The target was Leucine rich repeat variant.

Target sequence: MITSADEFKRLRTSDDLDEQDRATHEPADEQVWLEVVARFPELRSWVARNKTVPLSILRLLAADPDPDVRSEVAMKRKLDRALFEALADDPDPGVRRRLIWNRQTPADLLARLATDPLLAADAAERMRATAD

Starting binder: FKGFLKYFEGLSNLALEIAGFFLQNKDKLLGLPAKEIVDIIMKEFPRFWYDRAIKKLREKFDGAGKVTNEKDAIEFLTAIDEILKDEYDDDQ

Predicted complex (target, then binder):
Amino acid sequence: MITSADEFKRLRTSDDLDEQDRATHEPADEQVWLEVVARFPELRSWVARNKTVPLSILRLLAADPDPDVRSEVAMKRKLDRALFEALADDPDPGVRRRLIWNRQTPADLLARLATDPLLAADAAERMRATAD
Amino acid sequence: FKGFLKYFEGLSNLALEIAGFFLQNKDKLLGLPAKEIVDIIMKEFPRFWYDRAIKKLREKFDGAGKVTNEKDAIEFLTAIDEILKDEYDDDQ
Repeated sequence: MITSADEFKRLRTSDDLDEQDRATHEPADEQVWLEVVARFPELRSWVARNKTVPLSILRLLAADPDPDVRSEVAMKRKLDRALFEALADDPDPGVRRRLIWNRQTPADLLARLATDPLLAADAAERMRATAD
Repeated sequence: FKGFLKYFEGLSNLALEIAGFFLQNKDKLLGLPAKEIVDIIMKEFPRFWYDRAIKKLREKFDGAGKVTNEKDAIEFLTAIDEILKDEYDDDQ
């Protein structure tokens, strides 16, 4: 378990691949994640990539000003309906594109995303999987 | 490549996205050695790759043959997904 924001930063920025792996796989208390998000904006995308990060933190990161951070949230399988809807309405087309490739994106939202001309190529390819 | 993405519906989200990229660019990618395709994929997709995942991908496809047809492509992308599941798929 990661026990402090300083520990997460040390693990994530380490040259030791086993320590980087700990930053990806180990859980932390919600307060630790909140502290990382507040103190280390450059690490927010890495918070989103942690395999155990709670939905409450993903909801916070889905509103981040950096579209790269929001795009990492859009990759997650554990999003709830409200997060899927918010990300489907994201102003950044890269964030919306990630939902096309998320296996868990609800079918009605996928269909809505497919009507966007900026996403047409991705939507067409994704839809071919079901065409035959 | 009819229904190609169907083979990847049960795999990781990143592997599904990579398979979509492969299909969009198959004219350029078919006929290349697998390791060259891996390098193209790594340049195209997010820069937050773990060095460990990069090492595993390169070791997997070092000396691998060319990806010339749909069967080769399925085997190639399935092998990529096995590595990416271990490194990037979120746990519940």

All structures and binding outcomes here are predictions from a modeled interface, not measurements.

## Variant 1: E9D and N13D

Binder loop residue E9 formed a salt bridge with target R126 and a backbone hydrogen bond to R103. N13, in the binder's first helix, hydrogen-bonded to target N102 and the backbone of M75 and R103. According to the structural model, E9D with N13D decreased binding. No reliable pose emerged, and neither replacement could be blamed alone.

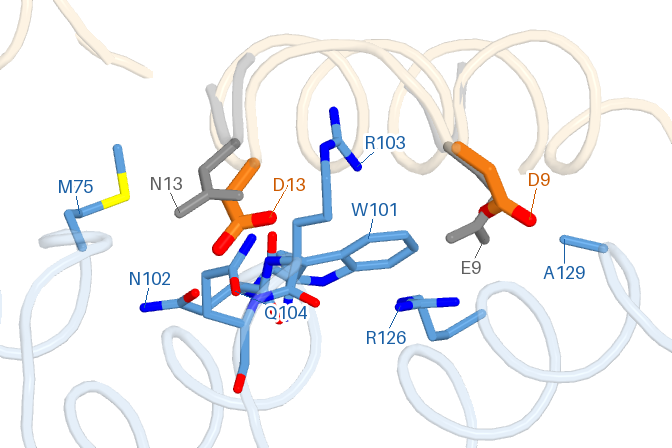
E9D and N13D overlaid on the earlier pose, with old side chains gray, new ones orange, and target residues including M75, N102, R103 and R126 blue. Throughout, dashed lines are the polar contacts of just the one model drawn; only those that persist from model to model count as bonds in the text.

## Variant 2: L11F and F48L

In the binder's loops, L11 and F48 made backbone hydrogen bonds to target R103 and R49, respectively, and F48 also rested against target S45 and W46. Following L11F and F48L, the complex was predicted to be about equally stable, so neither was kept. Both new residues only grazed the target. A new salt bridge from binder D90 to target K76 may have compensated.

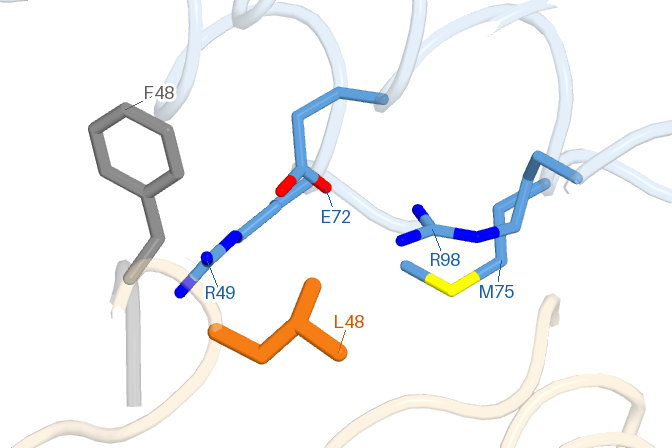
F48L near target R49, E72, M75 and R98, with the old binder overlaid on the new pose.

## Variant 3: G10D

Binder loop residue G10 only brushed target R103. Predicted binding after G10D improved greatly, and this became the working design. D10 formed salt bridges with target R77 and R103, suggesting that the basic patch rewarded a negative charge. Binder G3 and F4 also gained backbone hydrogen bonds with target R128 and A129, while binder L5 and L11 lost some contacts.

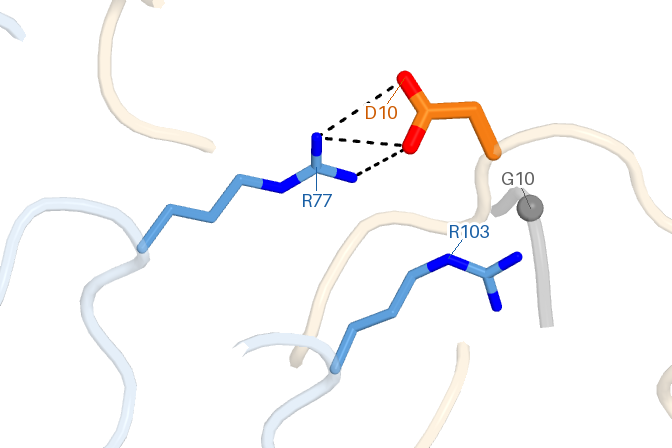
G10D with target R77 and R103.

## Variant 4: E87N and D89W

E87, in the binder's fourth helix, sat near the like-charged target D21. Binder tail residue D89 had a salt bridge with target R77 and a backbone hydrogen bond to K51. Computed affinity after E87N and D89W stood level with that of the working design, which was retained. Both new residues made only glancing contact. Relief of repulsion may have offset the lost salt bridge.

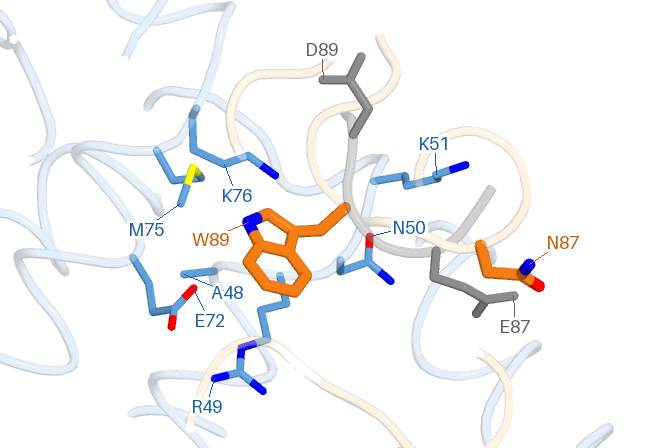
E87N and D89W near target R49, K51, M75 and K76.

## Variant 5: F1M

The binder's N-terminal F1 had no consistent target contact. According to the structural model, F1M decreased binding, and it was dropped. M1 skimmed target R128 and A129. Binder Q24 gained a hydrogen bond to target D122, while binder Y50 and D90 lost contact with target R12 and K51, respectively. These scattered shifts did not clearly explain the decline.

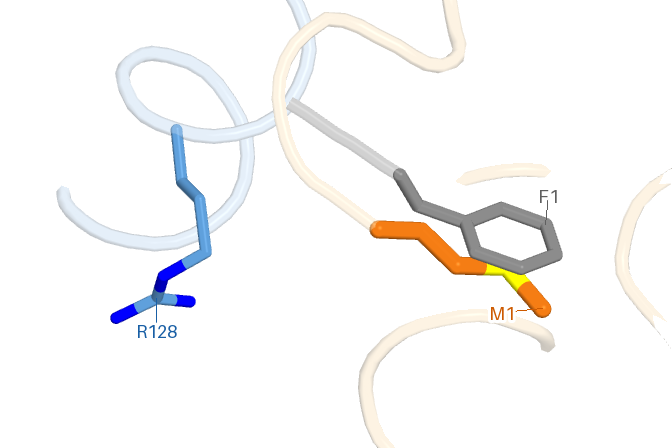
F1M beside target R128.

## Variant 6: F8D

Binder loop residue F8 also lacked a steady partner on the target. Following F8D, the modeled complex was far less stable, and F8 stayed. With no dependable pose, contacts offered no explanation. The aromatic ring may have supported the binder's own structure in a way that a small charged side chain could not.

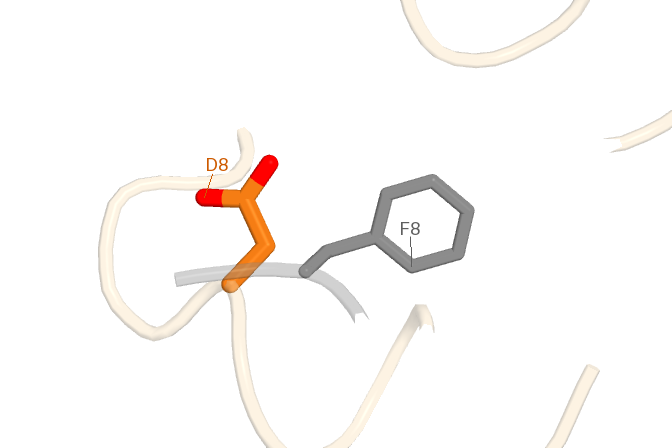
F8D, with no target residue close enough to draw.

## Variant 7: L14A

L14, in the binder's first helix, lay against target M75. Predicted binding after L14A improved, and the replacement was carried forward. A14 touched M75 only lightly, while binder Y88 now packed against it and binder R52 gained a hydrogen bond to the backbone of target L17. The smaller side chain probably made room for Y88.

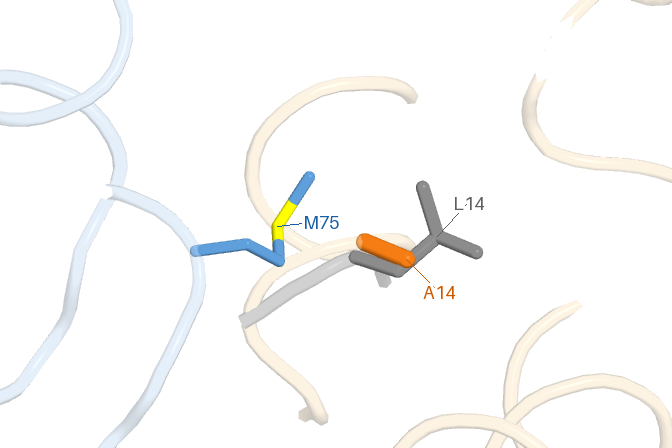
L14A beside target M75.

## Variant 8: D89E

Binder D89 paired with target R77 and hydrogen-bonded through its backbone to target K51. Expected affinity after D89E stood level with that of the working design, so D89 remained. Glutamate preserved both interactions and leaned against R77, suggesting that either acid could reach. Elsewhere, binder E9 lost its backbone bond to target R103.

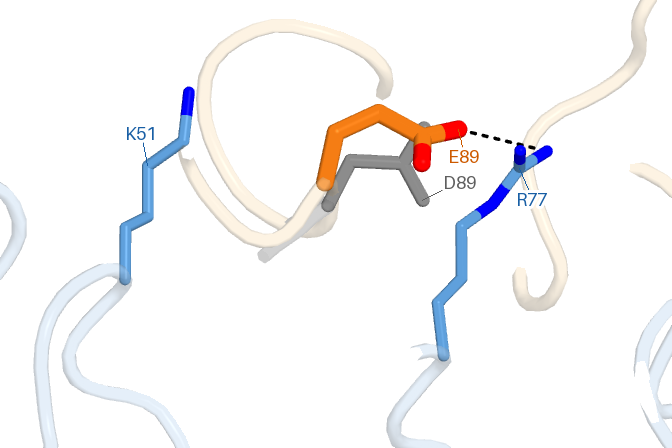
D89E with target K51 and R77.

## Variant 9: N13W

Binder N13 nestled against target M75 and N102, hydrogen-bonding to N102 and the backbone of M75 and R103. According to the structural model, N13W decreased binding sharply, and it was discarded. The variant could not be placed with confidence. Tryptophan was probably too bulky for this site and unable to reproduce the amide's bonds.

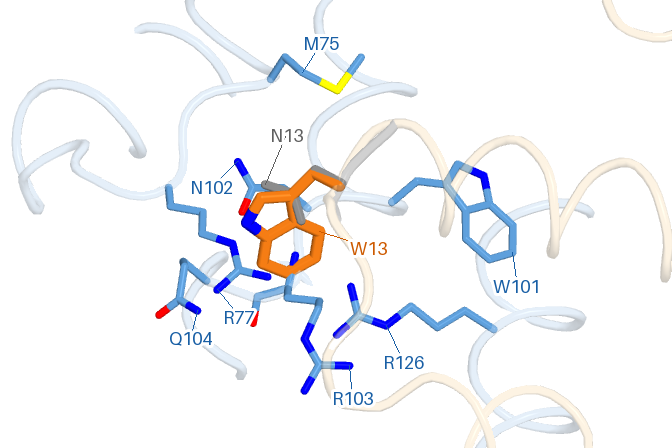
N13W overlaid on the earlier pose, near target M75, W101, N102 and R103.

## Variant 10: A14V

Binder A14 made only slight contact with target M75. Following A14V, the complex was predicted to be less stable, so alanine stayed. V14 packed against M75, and among other shifts binder Y88 lost its hold on that methionine. As with leucine, a larger residue here seemed to compete with Y88.

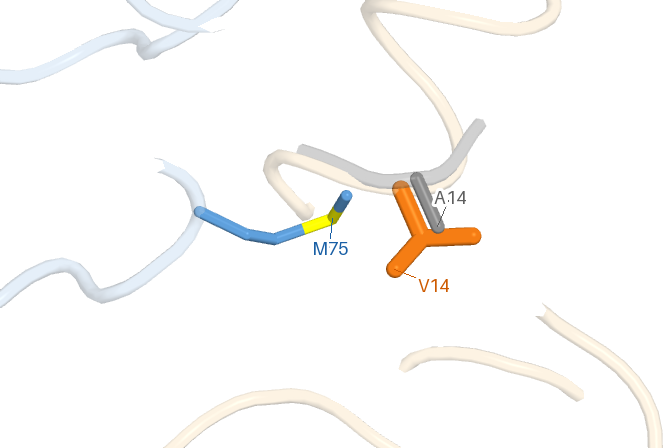
A14V beside target M75.

## Variant 11: K6N and Y50S

In the binder's loops, K6 touched target T130 and formed a salt bridge with D132, while Y50 lay against target W46 and R49. Modeled binding after K6N and Y50S improved, and both entered the working design. N6 hydrogen-bonded to the backbone of target T130 and A131, S50 scarcely reached R49, and binder N13 gained a bond to target Q104. The N6 bonds may have secured the binder's N-terminal loop, but neither replacement was tested alone.

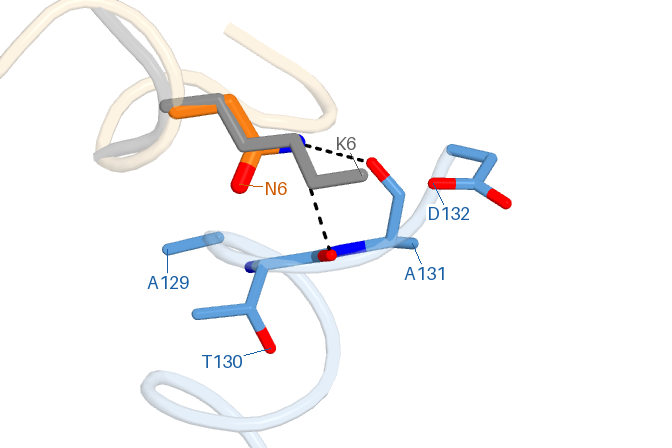
K6N with target A129, T130, A131 and D132.

## Variant 12: Y88G

Y88, in the binder's fourth helix, hydrogen-bonded to target R49 and packed against R49 and M75. Predicted affinity after Y88G fell below that of the working design, which kept its tyrosine. G88 offered only a backbone hydrogen bond to target K51. Losing the ring's contacts was the likely cost, and glycine may also have loosened the helix.

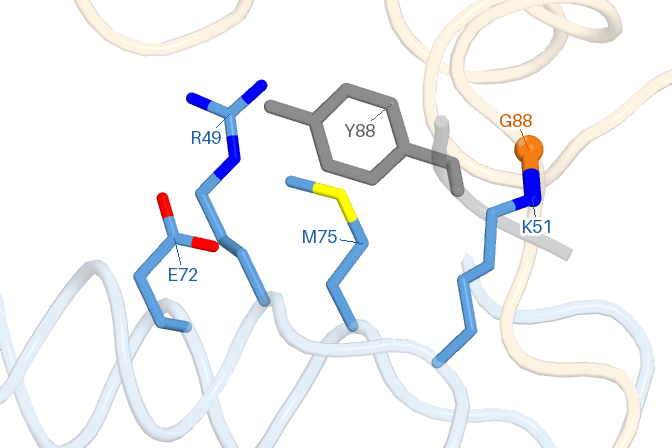
Y88G with target R49, K51, E72 and M75.

## Variant 13: E17D

E17, in the binder's first helix, formed salt bridges with target R97 and R98 and rested on W101. According to the structural model, E17D left binding essentially unaffected, and it was not adopted. D17 lost R97 but held R98 and W101, while binder L16 gained contact with target N102. The shorter acid apparently sufficed.

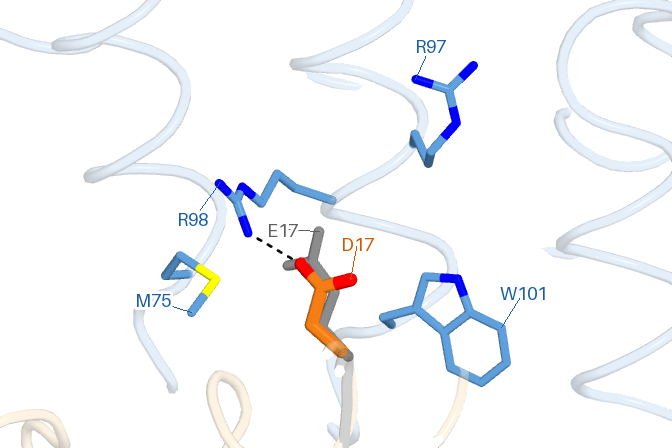
E17D with target M75, R97, R98 and W101.

## Variant 14: N13E

Binder N13 now hydrogen-bonded to target N102 and Q104 as well as the backbone of M75 and R103. Following N13E, the computed complex was far less stable, and the variant was set aside. E13 gained a salt bridge with target R77 and kept the R103 bond, but lost the others. Unlike asparagine, a charged glutamate side chain cannot donate hydrogen bonds, which probably outweighed the new charge pairing.

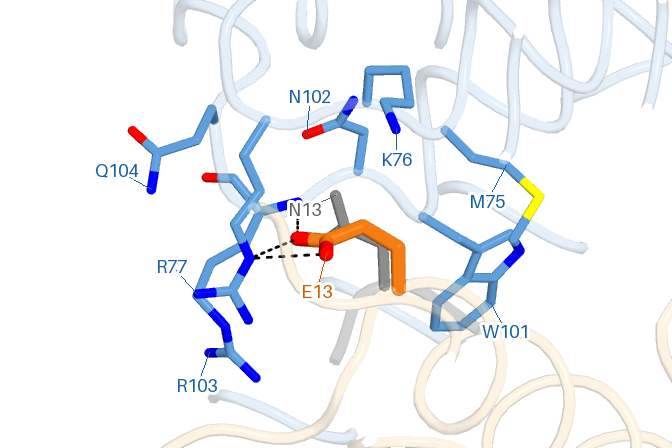
N13E among target M75, R77, N102, R103 and Q104.

## Variant 15: L23Y and D89E

L23, in the binder's first helix, lay against target E125, and binder D89 engaged target K51 and R77. Predicted binding after L23Y and D89E deteriorated, so neither was kept. Both positions retained their partners, but binder K2, G3 and F4 lost their contacts with target A131, R128 and A129. Since D89E had been neutral in an earlier design, tyrosine was the likelier cause.

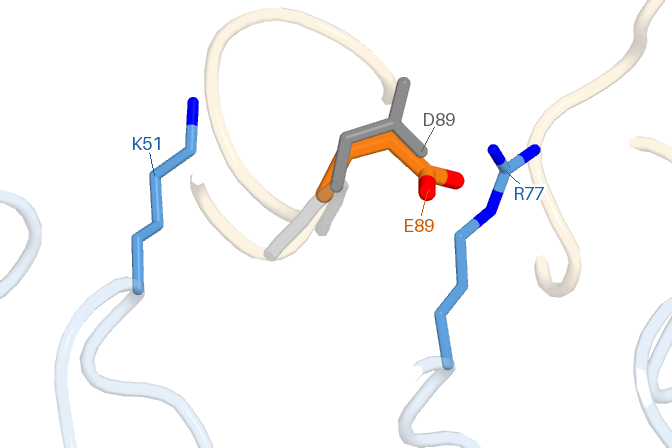
D89E beside target K51 and R77.

## Variant 16: L23Y

Binder L23, resting on target E125, was this time replaced alone. Modeled affinity after L23Y stood below that of the working design, and leucine remained. Y23 still touched E125, but the same contacts of binder K2, G3 and F4 disappeared. The larger ring probably disturbed the pairing of the binder's N-terminus with the target's C-terminal end.

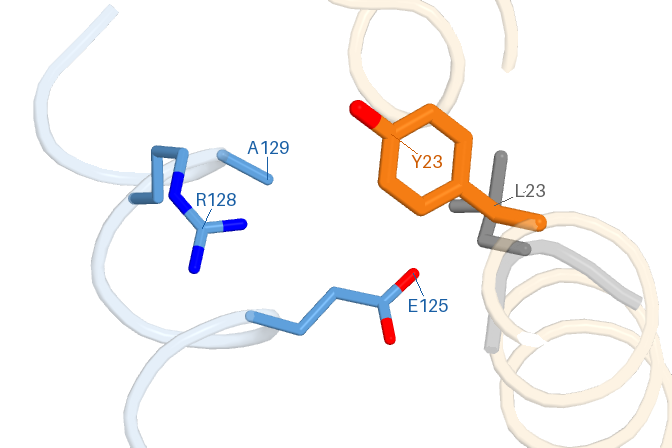
L23Y with target E125, R128 and A129.

## Variant 17: F48M

Binder F48 lay against target M75 and R98, with a backbone hydrogen bond to R49. According to the structural model, F48M left binding about the same, and it was not carried forward. M48 kept only the backbone bond. Together with the earlier variant containing F48L, this suggested that the ring contributed little.

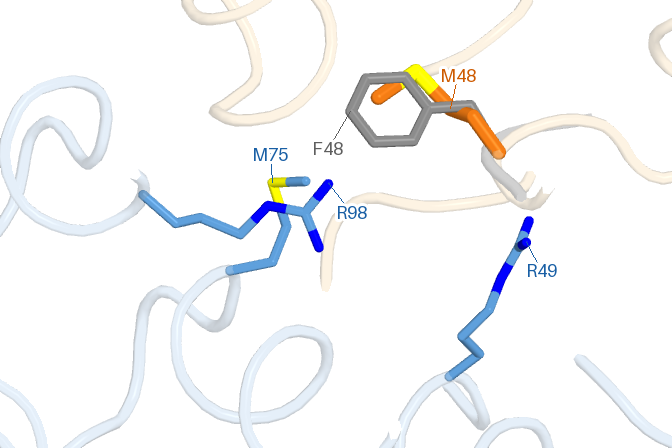
F48M with target R49, M75 and R98.

## Variant 18: N13K

Binder N13 held its hydrogen-bond network with target M75, N102, R103 and Q104. Following N13K, the predicted complex was far less stable, and asparagine stayed. No trustworthy pose was obtained. A long, positive side chain probably fit poorly near target R77 and R103 and could not match the amide's geometry.

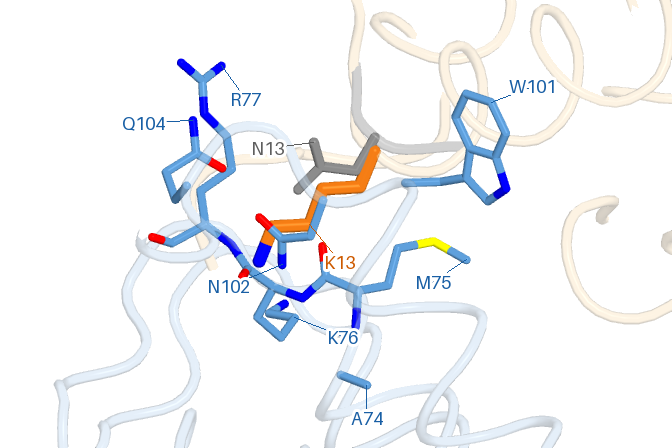
N13K overlaid on the earlier pose, near target M75, R77, N102 and Q104.

## Variant 19: Q24M

Q24, in the binder's first helix, hydrogen-bonded to target D122 and touched E125. Computed binding after Q24M remained comparable, and the working design was unchanged. M24 lay against target A121, D122 and E125, so broader packing may have made up for the lost hydrogen bond.

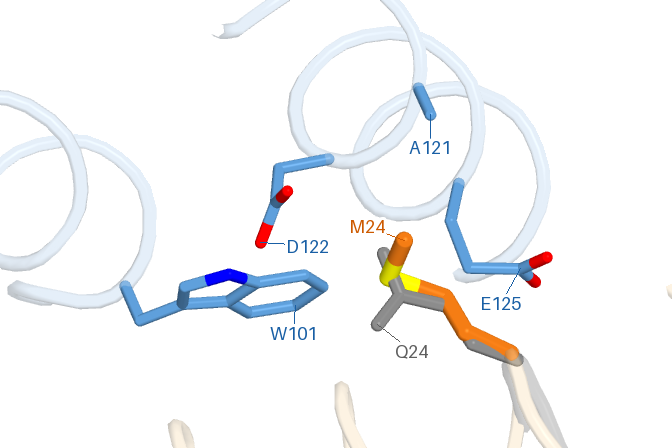
Q24M with target W101, A121, D122 and E125.

## The best design and what the predictions favored

The best design was variant 11, carrying K6N, G10D, L14A and Y50S. It was predicted to bind far better than the start, with a confidently modeled interface.

Final binder: FKGFLNYFEDLSNAALEIAGFFLQNKDKLLGLPAKEIVDIIMKEFPRFWSDRAIKKLREKFDGAGKVTNEKDAIEFLTAIDEILKDEYDDDQ

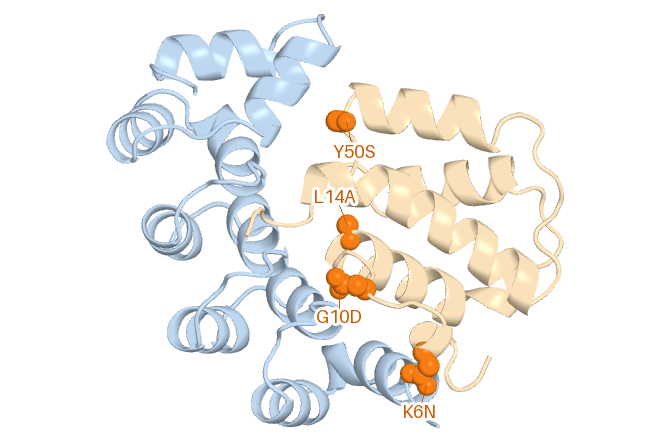
The whole final complex, with the target pale blue, the binder pale orange and side chains that differ from the start as orange spheres.

The predictions most strongly favored aspartate at binder position 10, paired with target R77 and R103, and asparagine at 13, hydrogen-bonded to target M75 and N102 through Q104. They also favored a small residue at binder position 14 and tyrosine at 88, sharing target M75. The binder's N-terminal loop did best running along target R128 to A131, with leucine rather than tyrosine at binder position 23. Asparagine at 6 and serine at 50 were supported only as a pair.

Either acid served at binder positions 17 and 89, facing target R98 and R77, respectively, and methionine was tolerated at 24 and 48. The predictions argued against making binder N13 charged or bulky, enlarging A14, or replacing Y88 with glycine. They also disfavored F1M and especially F8D, although neither phenylalanine steadily touched the target.